Designing a minibinder against a bacterial ribonuclease HI

The binder covers a mostly helical patch on its target, a bacterial ribonuclease HI family protein. Here a helix displays methionine and leucine among charged side chains, and a neighboring loop offers lysines and exposed backbone.

The target sequence: MITAYFDGGARSNPGPAGYGVYIVDDLGNVLAELHGSLGIATNNVAEYSGLIAALQWAIDHDVTALTVKGDSLLIIEQMRGNYKVKNEGLKPLHMKARLLVMQIGNVAFQHVPREQNKDADRLSNVGMDDNP

The binder has 82 residues, forming two helices joined by an aspartate-rich loop. It starts as: LPLPIVIIIIIIIADIITRIMFKKLYGDDDDDDAGGDDDDDDDDGDDDPAYIAYRRKLNFQEARALSTLILLRKYQRAARAQ

In silico complex, binder last:
């Protein structure tokens, strides 16, 4: 079983933004540590960008079953279909994430507390600090 | 099946999938939102309606292209397994 943790943030909202992804197997092996800078963006855009990066990694490595964990209740519940996406800026990111989930096949979404998402949070700070 | 027919079927299915997803995401009928929808606080402000319509058209075209590529890739993998 492969688990991907994602996070994203900005130094202000909007502000210098970045994302982080931490991917492990059920033996505790670290399969990937991803991060990226996003320029000026909102916290939720950064969170979706981390989600999309995690899903894209799974596609690139021929992973067909993935558990995705994050500390944003909004994004987890939007991906589960329980919350409507009303923000126009999030709609294209949500649609892209949905298409990537369709490509993978078996993706489960799980909300976790912030203290269980520390590695993705650390990587998101690397991403925020890498902005030019 | 002959390859041109398979490509046509994939294009039709991708178009249908994209239209269903687009309607769910962008199609707001009056008060069909009964749940707690909390992403309004992250709204980036009041964009020009013409720009929003233009952006939605580009998003549809991009989503349809991606859907087509996803279905084609799945077909190619299934064909290779035989």
């Amino acid at each position: 079983m492969i688990t991907a943790y994602f996070d994203g943030g900005a130094r202000s909202n909007p502000g210098p933004a970045g994302y982080g992804v931490y991917i492990v197997d059920d033996l505790g092996n670290v399969l990937a540590e991803l991060h990226g800078s996003l320029g000026i963006a909102t916290n939720n855009v950064a969170e979706y960008s981390g989600l999309i990066a995690a899903l894209q990694w799974a596609i690139d490595h021929d992973v067909t079953a993935l558990t995705v964990k994050g500390d944003s209740l909004l994004i987890i519940e939007q991906m589960r279909g329980n919350y409507k996406v009303k923000n126009e800026g999030l709609k294209p990111l949500h649609m892209k994430a949905r298409l990537l989930v369709m490509q993978i096949g078996n993706v489960a979404f799980q909300h976790v507390p912030r203290e269980q998402n520390k590695d993705a949070d650390r990587l998101s700070n690397v991403g925020m600090d890498d902005n030019p | 099946l002959p390859l041109p027919i398979v490509i046509i079927i994939i294009i039709i299915i991708a178009d249908i999938i994209t239209r269903i997803m687009f309607k769910k995401l962008y199609g707001d009928d009056d008060d069909d939102d009964a749940g707690g929808d909390d992403d309004d606080d992250d709204d980036d402000g009041d964009d020009d309606p013409a720009y929003i319509a233009y952006r939605r058209k580009l998003n549809f075209q991009e989503a349809r292209a991606l859907s087509t590529l996803i279905l084609l890739r799945k077909y190619q993998r299934a064909a290779r397994a035989q």

All structures and binding outcomes here are computed, not measured. Each variant is compared with its parent, the best design so far.

We begin with L25A/D42N/N59G. Binder L25, in the first helix, rests on target V85, K91 and M95; loop residue D42 hydrogen-bonds to target N44 and N87; and N59, in the second helix, meets target P92. Is predicted binding diminished? Yes, greatly, and no reliable placement emerges. Lost packing and a helix loosened by glycine are plausible causes, but we cannot separate the three changes.

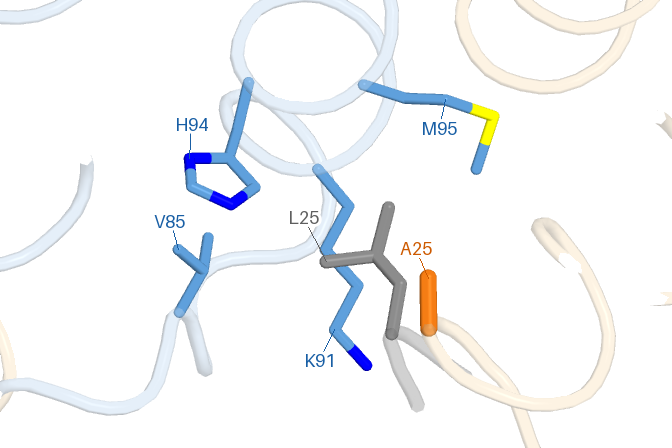
L25A near target V85, K91 and M95, with the old side chain gray, the new one orange and target residues blue. Throughout, dashed lines are the polar contacts of just the one model drawn; the description keeps to bonds found in a majority of the models.

In D33A/D39N/R55Q, only binder D39 starts with steady contacts: it lies against target L74 and hydrogen-bonds to target Q78 and the backbone of K86 and N87. Would this variant hurt the binder's grip? Yes, it is predicted to weaken binding. None of the new residues holds a steady contact, which suggests that this site prefers a carboxylate to an amide, though the other changes may contribute.

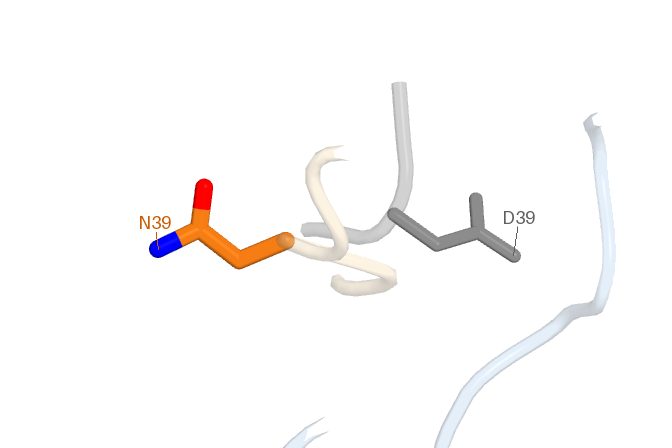
A close view of the binder's D39N change.

Now take R56A/A63L/R73Q, along the second helix. Binder R56 forms a salt bridge with target E88, A63 sits against target M95, and R73 grazes target Q103. Does this variant outperform the parent? No, it is predicted to underperform, and its position is uncertain. The missing bridge or crowding by leucine could be responsible.

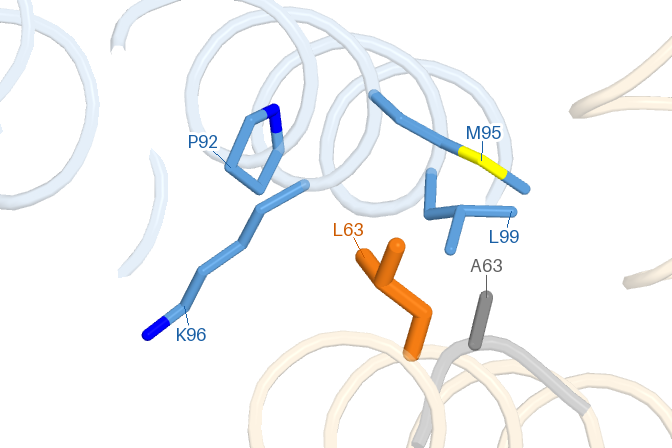
A63L with target P92, M95, K96 and L99.

D28S/A63H/L66I alters a loop aspartate with no steady partner and two binder residues touching target M95 and L99. Is binding diminished? Yes, sharply in the prediction, which gives no dependable arrangement. Histidine may be too large for alanine's place, and isoleucine's branching may fit poorly.

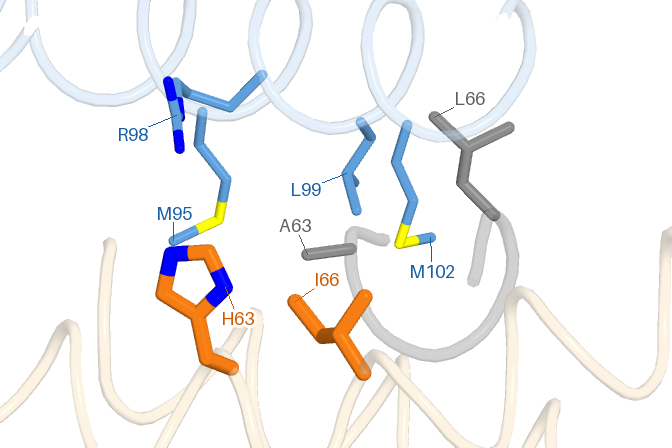
L66I and A63H with target M95, R98, L99 and M102.

Binder K24, in the first helix, has no lasting target contact. Would K24E hurt the grip? No, it is expected to improve it. The glutamate forms a salt bridge with target R98, so reversing the charge probably turns an idle position into an attraction. This variant becomes the parent.

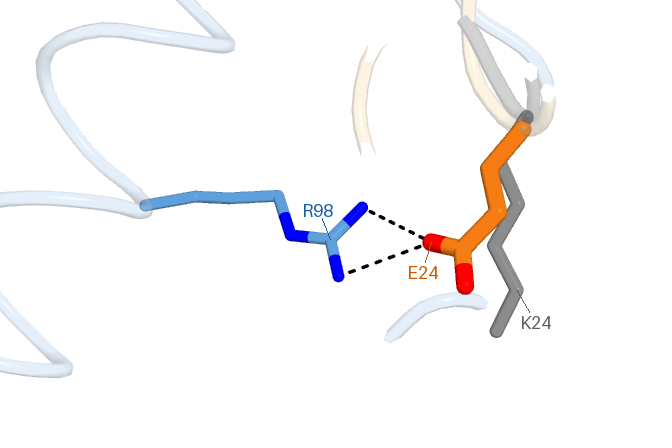
K24E with target R98.

Binder R73 only brushes target Q103. Does R73N outperform the parent at binding? Yes, it is predicted to, and we keep it. The asparagine has no steady target partner, so the contacts do not explain the gain.

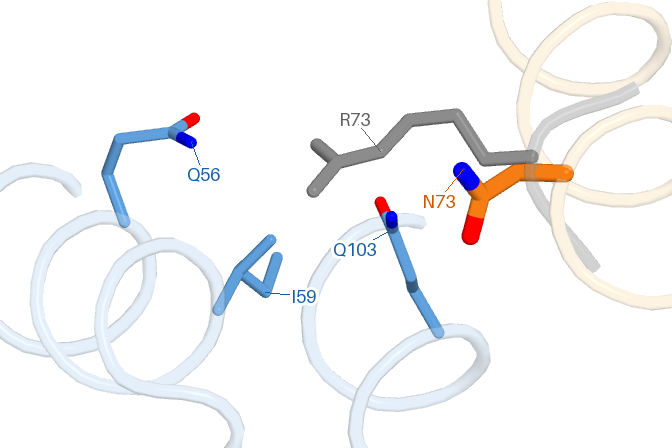
R73N with target Q56, I59 and Q103.

Binder I52, in the second helix, lies just within reach of target E88. Is binding diminished in I52E? Yes, modelled binding falls steeply. The glutamate makes no stable contact. Elsewhere, binder D39 lets go of target Q78 and K86, while binder L25, D38 and D40 gain contacts with target K91, L74 and N44, respectively. Repulsion from target E88 is a reasonable guess at the cause.

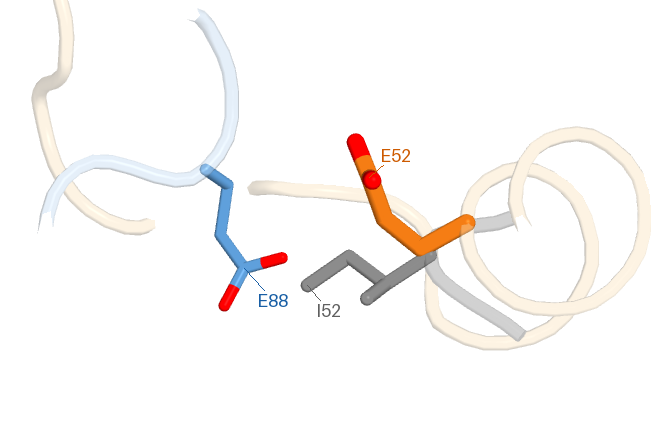
I52E with target E88.

Binder Y26, in the first helix, leans on target K91. Would Y26F, which removes only a hydroxyl, hurt the grip? Yes, predicted binding is much weaker. The ring still meets target K91, and binder L25 gains a backbone hydrogen bond to that lysine. The hydroxyl seems to matter, although the contacts do not show why.

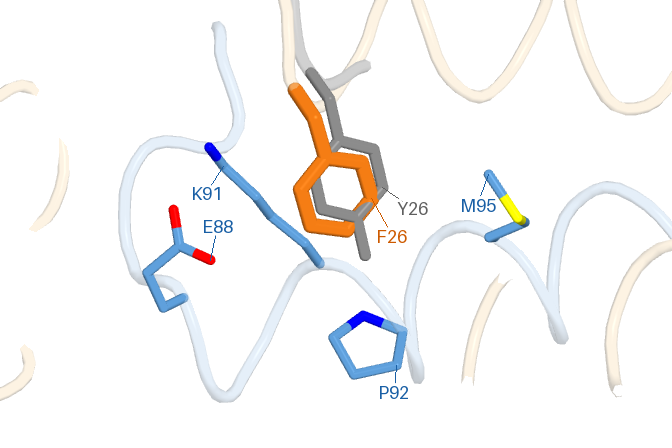
Y26F with target E88, K91, P92 and M95.

L25W/R56F puts aromatic rings where the binder's leucine meets target V85, K91 and M95 and its arginine pairs with target E88. Does it outperform the parent? No, computed binding is far poorer, with no clear docking position. Tryptophan may overfill the leucine's site, and phenylalanine cannot form a salt bridge.

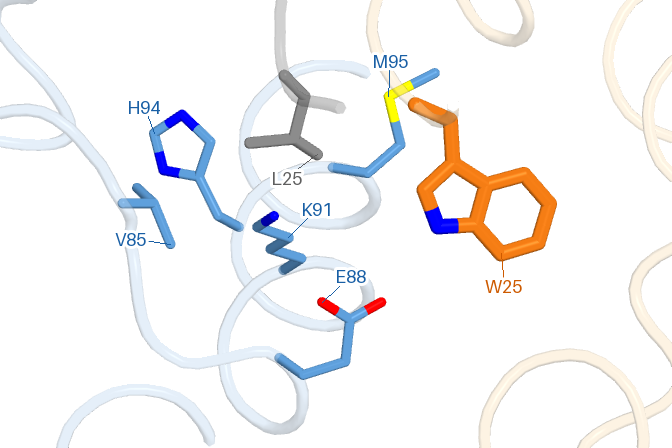
L25W with target V85, K91, H94 and M95.

Y26R/I52F replaces the binder's ring against target K91 and its glancing contact with target E88. Is predicted binding diminished? Yes, severely, and the binder cannot be placed with confidence. Arginine beside the target's lysine may be repelled, though I52F could share the blame.

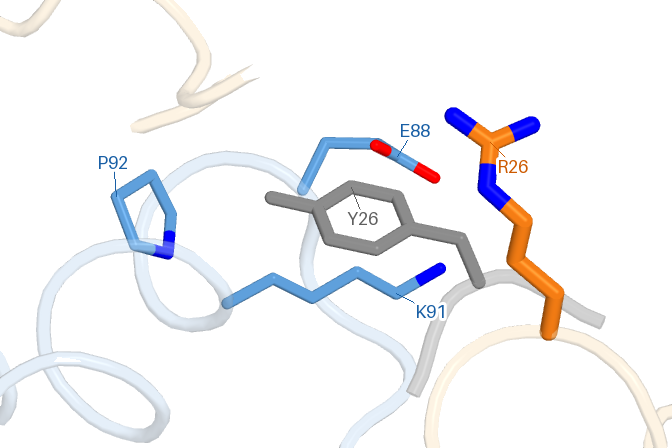
Y26R with target E88, K91 and P92.

Consider A34R/S67A. Binder A34, in the loop, has no steady contact, and S67, in the second helix, skims target L99. Would the pair hurt the grip? No, predicted binding improves, and both changes carry forward. Binder R34 lightly touches target N82 and Y83, A67 still skims target L99, and D39 loses its hold on target Q78 and K86. Alanine may favor the helix, but these contacts offer no clear explanation.

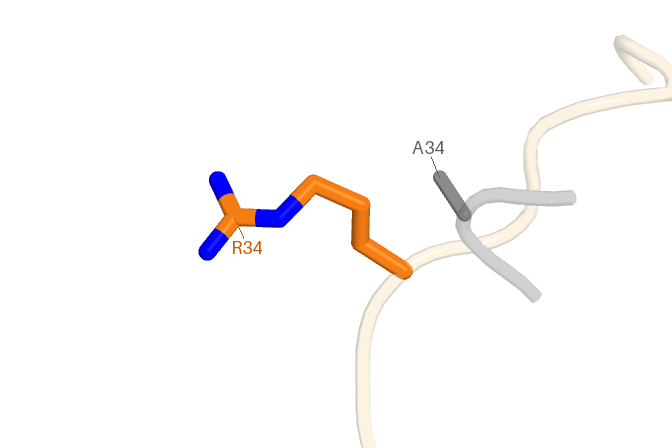
A close view of the binder's A34R change.

Binder E24 now pairs with target R98, while L66 rests on target L99. Does E24R/L66F outperform the parent? No, it is predicted to fall far short, without a trustworthy bound structure. Arginine would face a like charge, which fits the lesson of K24E, but the larger ring might also interfere.

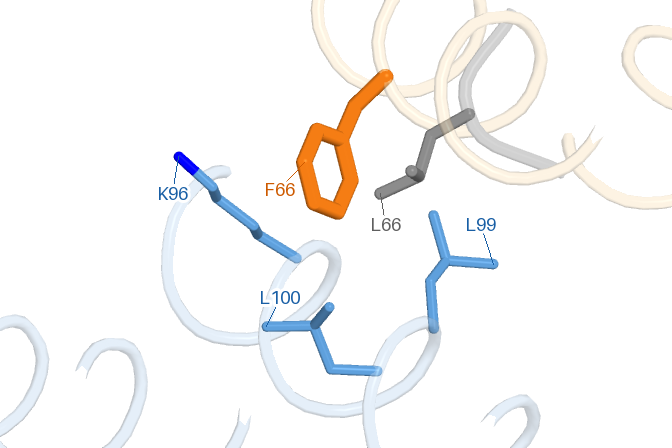
L66F with target K96, L99 and L100.

In G35P/G36S/K74L, both binder glycines start out grazing target Y83, while K74 hydrogen-bonds to the backbone of target M102 and Q103. Is binding diminished? No, it is predicted to be enhanced, giving us a new parent. The binder shifts: P35 lies against target Y83 and shares a backbone hydrogen bond with target K84, S36 meets target K84 and K86, and R34 engages target G81, N82 and K84. Binder L74 still touches target Q103, without the hydrogen bonds, while binder I70 leaves target M102 and R77 loses its bridge to target D62. A stiffer, better-seated loop may outweigh those losses, though no change is tested alone.

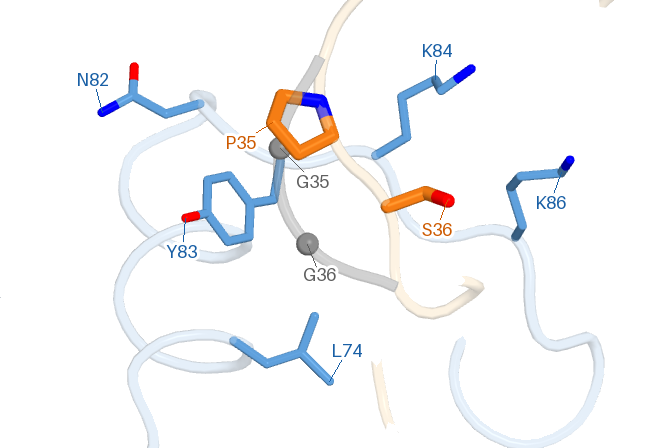
G35P and G36S with target Y83, K84 and K86.

Y26A/S36G/D38E involves the target's lysines: binder Y26 touches target K91, S36 touches target K84 and K86, and D38 forms a salt bridge with target K86. Would it hurt the grip? Yes, modelled binding weakens greatly, and the placement becomes unreliable. Losing the ring, loosening the loop and lengthening the acid could each contribute.

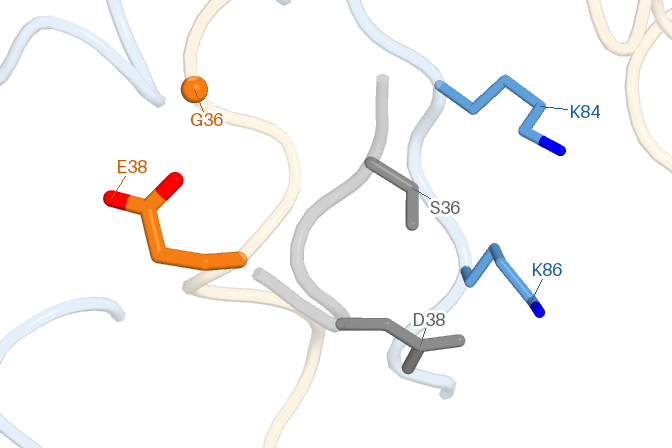
S36G and D38E with target K84 and K86.

Binder D29 scarcely reaches target K84, while I70 sits on target L99 and Q103. Does D29W/I70Y outperform the parent? No, predicted binding is far worse. Binder W29 remains peripheral, Y70 trades target L99 for M102, and R34 slips off target Y83. Isoleucine may suit the nonpolar contact better, but its role is not isolated.

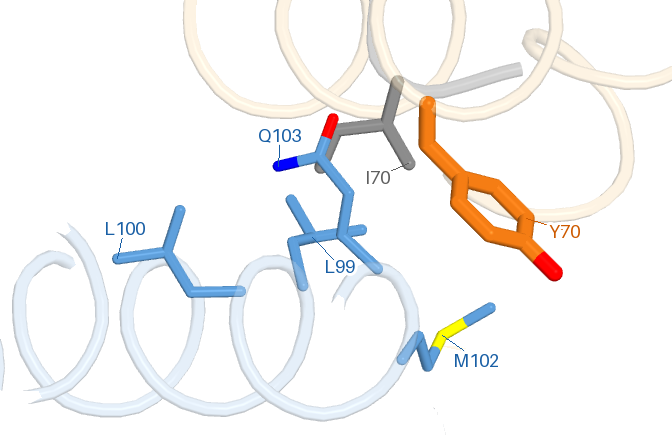
I70Y with target L99, M102 and Q103.

Binder N59 rests against target P92. Is binding diminished in N59D? No, it is predicted to be about the same, and the parent stays. The similarly sized aspartate keeps that contact, so shape may matter more than charge here. In the loop, binder D38 takes over from D37 at target L74 and Q78.

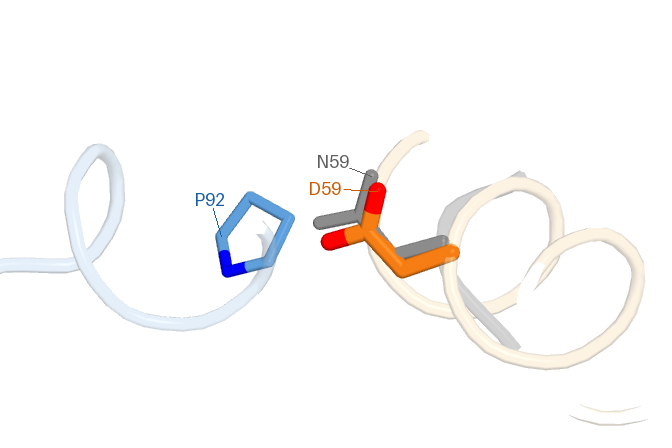
N59D with target P92.

The best design therefore carries K24E/A34R/G35P/G36S/S67A/R73N/K74L. It is predicted to bind far better than the start, with a confidently modelled interface.

Its sequence: LPLPIVIIIIIIIADIITRIMFKELYGDDDDDDRPSDDDDDDDDGDDDPAYIAYRRKLNFQEARALATLILLNLYQRAARAQ

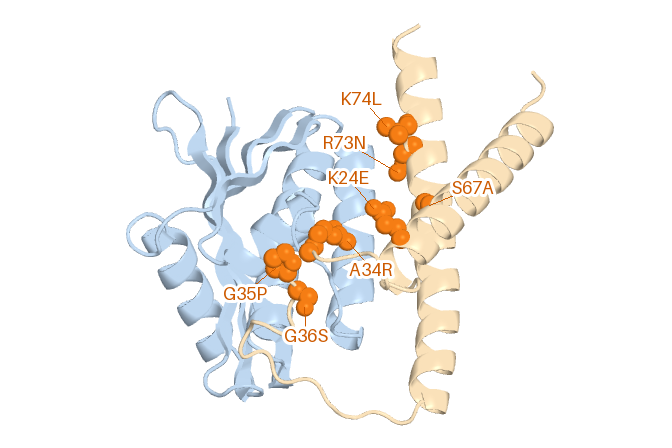
The whole final complex, with the target pale blue, the binder pale orange and side chains that differ from the start as orange spheres.

What, then, does this target want? Along target M95, L99 and M102, the predictions favor nonpolar side chains, supplied by binder I17, M21, F22, L25, A63, L66 and I70. Around them they favor tyrosine at binder position 26 against target K91, glutamate at 24 opposite target R98, and probably arginine at 56 opposite target E88. Target residues 81 to 87 appear to suit a shaped loop, with binder R34, P35 and S36 following their backbone. Beside these, binder D37 hydrogen-bonds to target Q78 and nearby backbone, D38 pairs with target K86, and D40 reaches target N44.

The predictions argue most directly against removing the hydroxyl of binder Y26 or placing glutamate at 52. More tentatively, because those changes come in groups, they discourage resizing binder L25, adding bulk at 63, 66 or 70, and putting arginine at 24 or 26, where the target is already positive.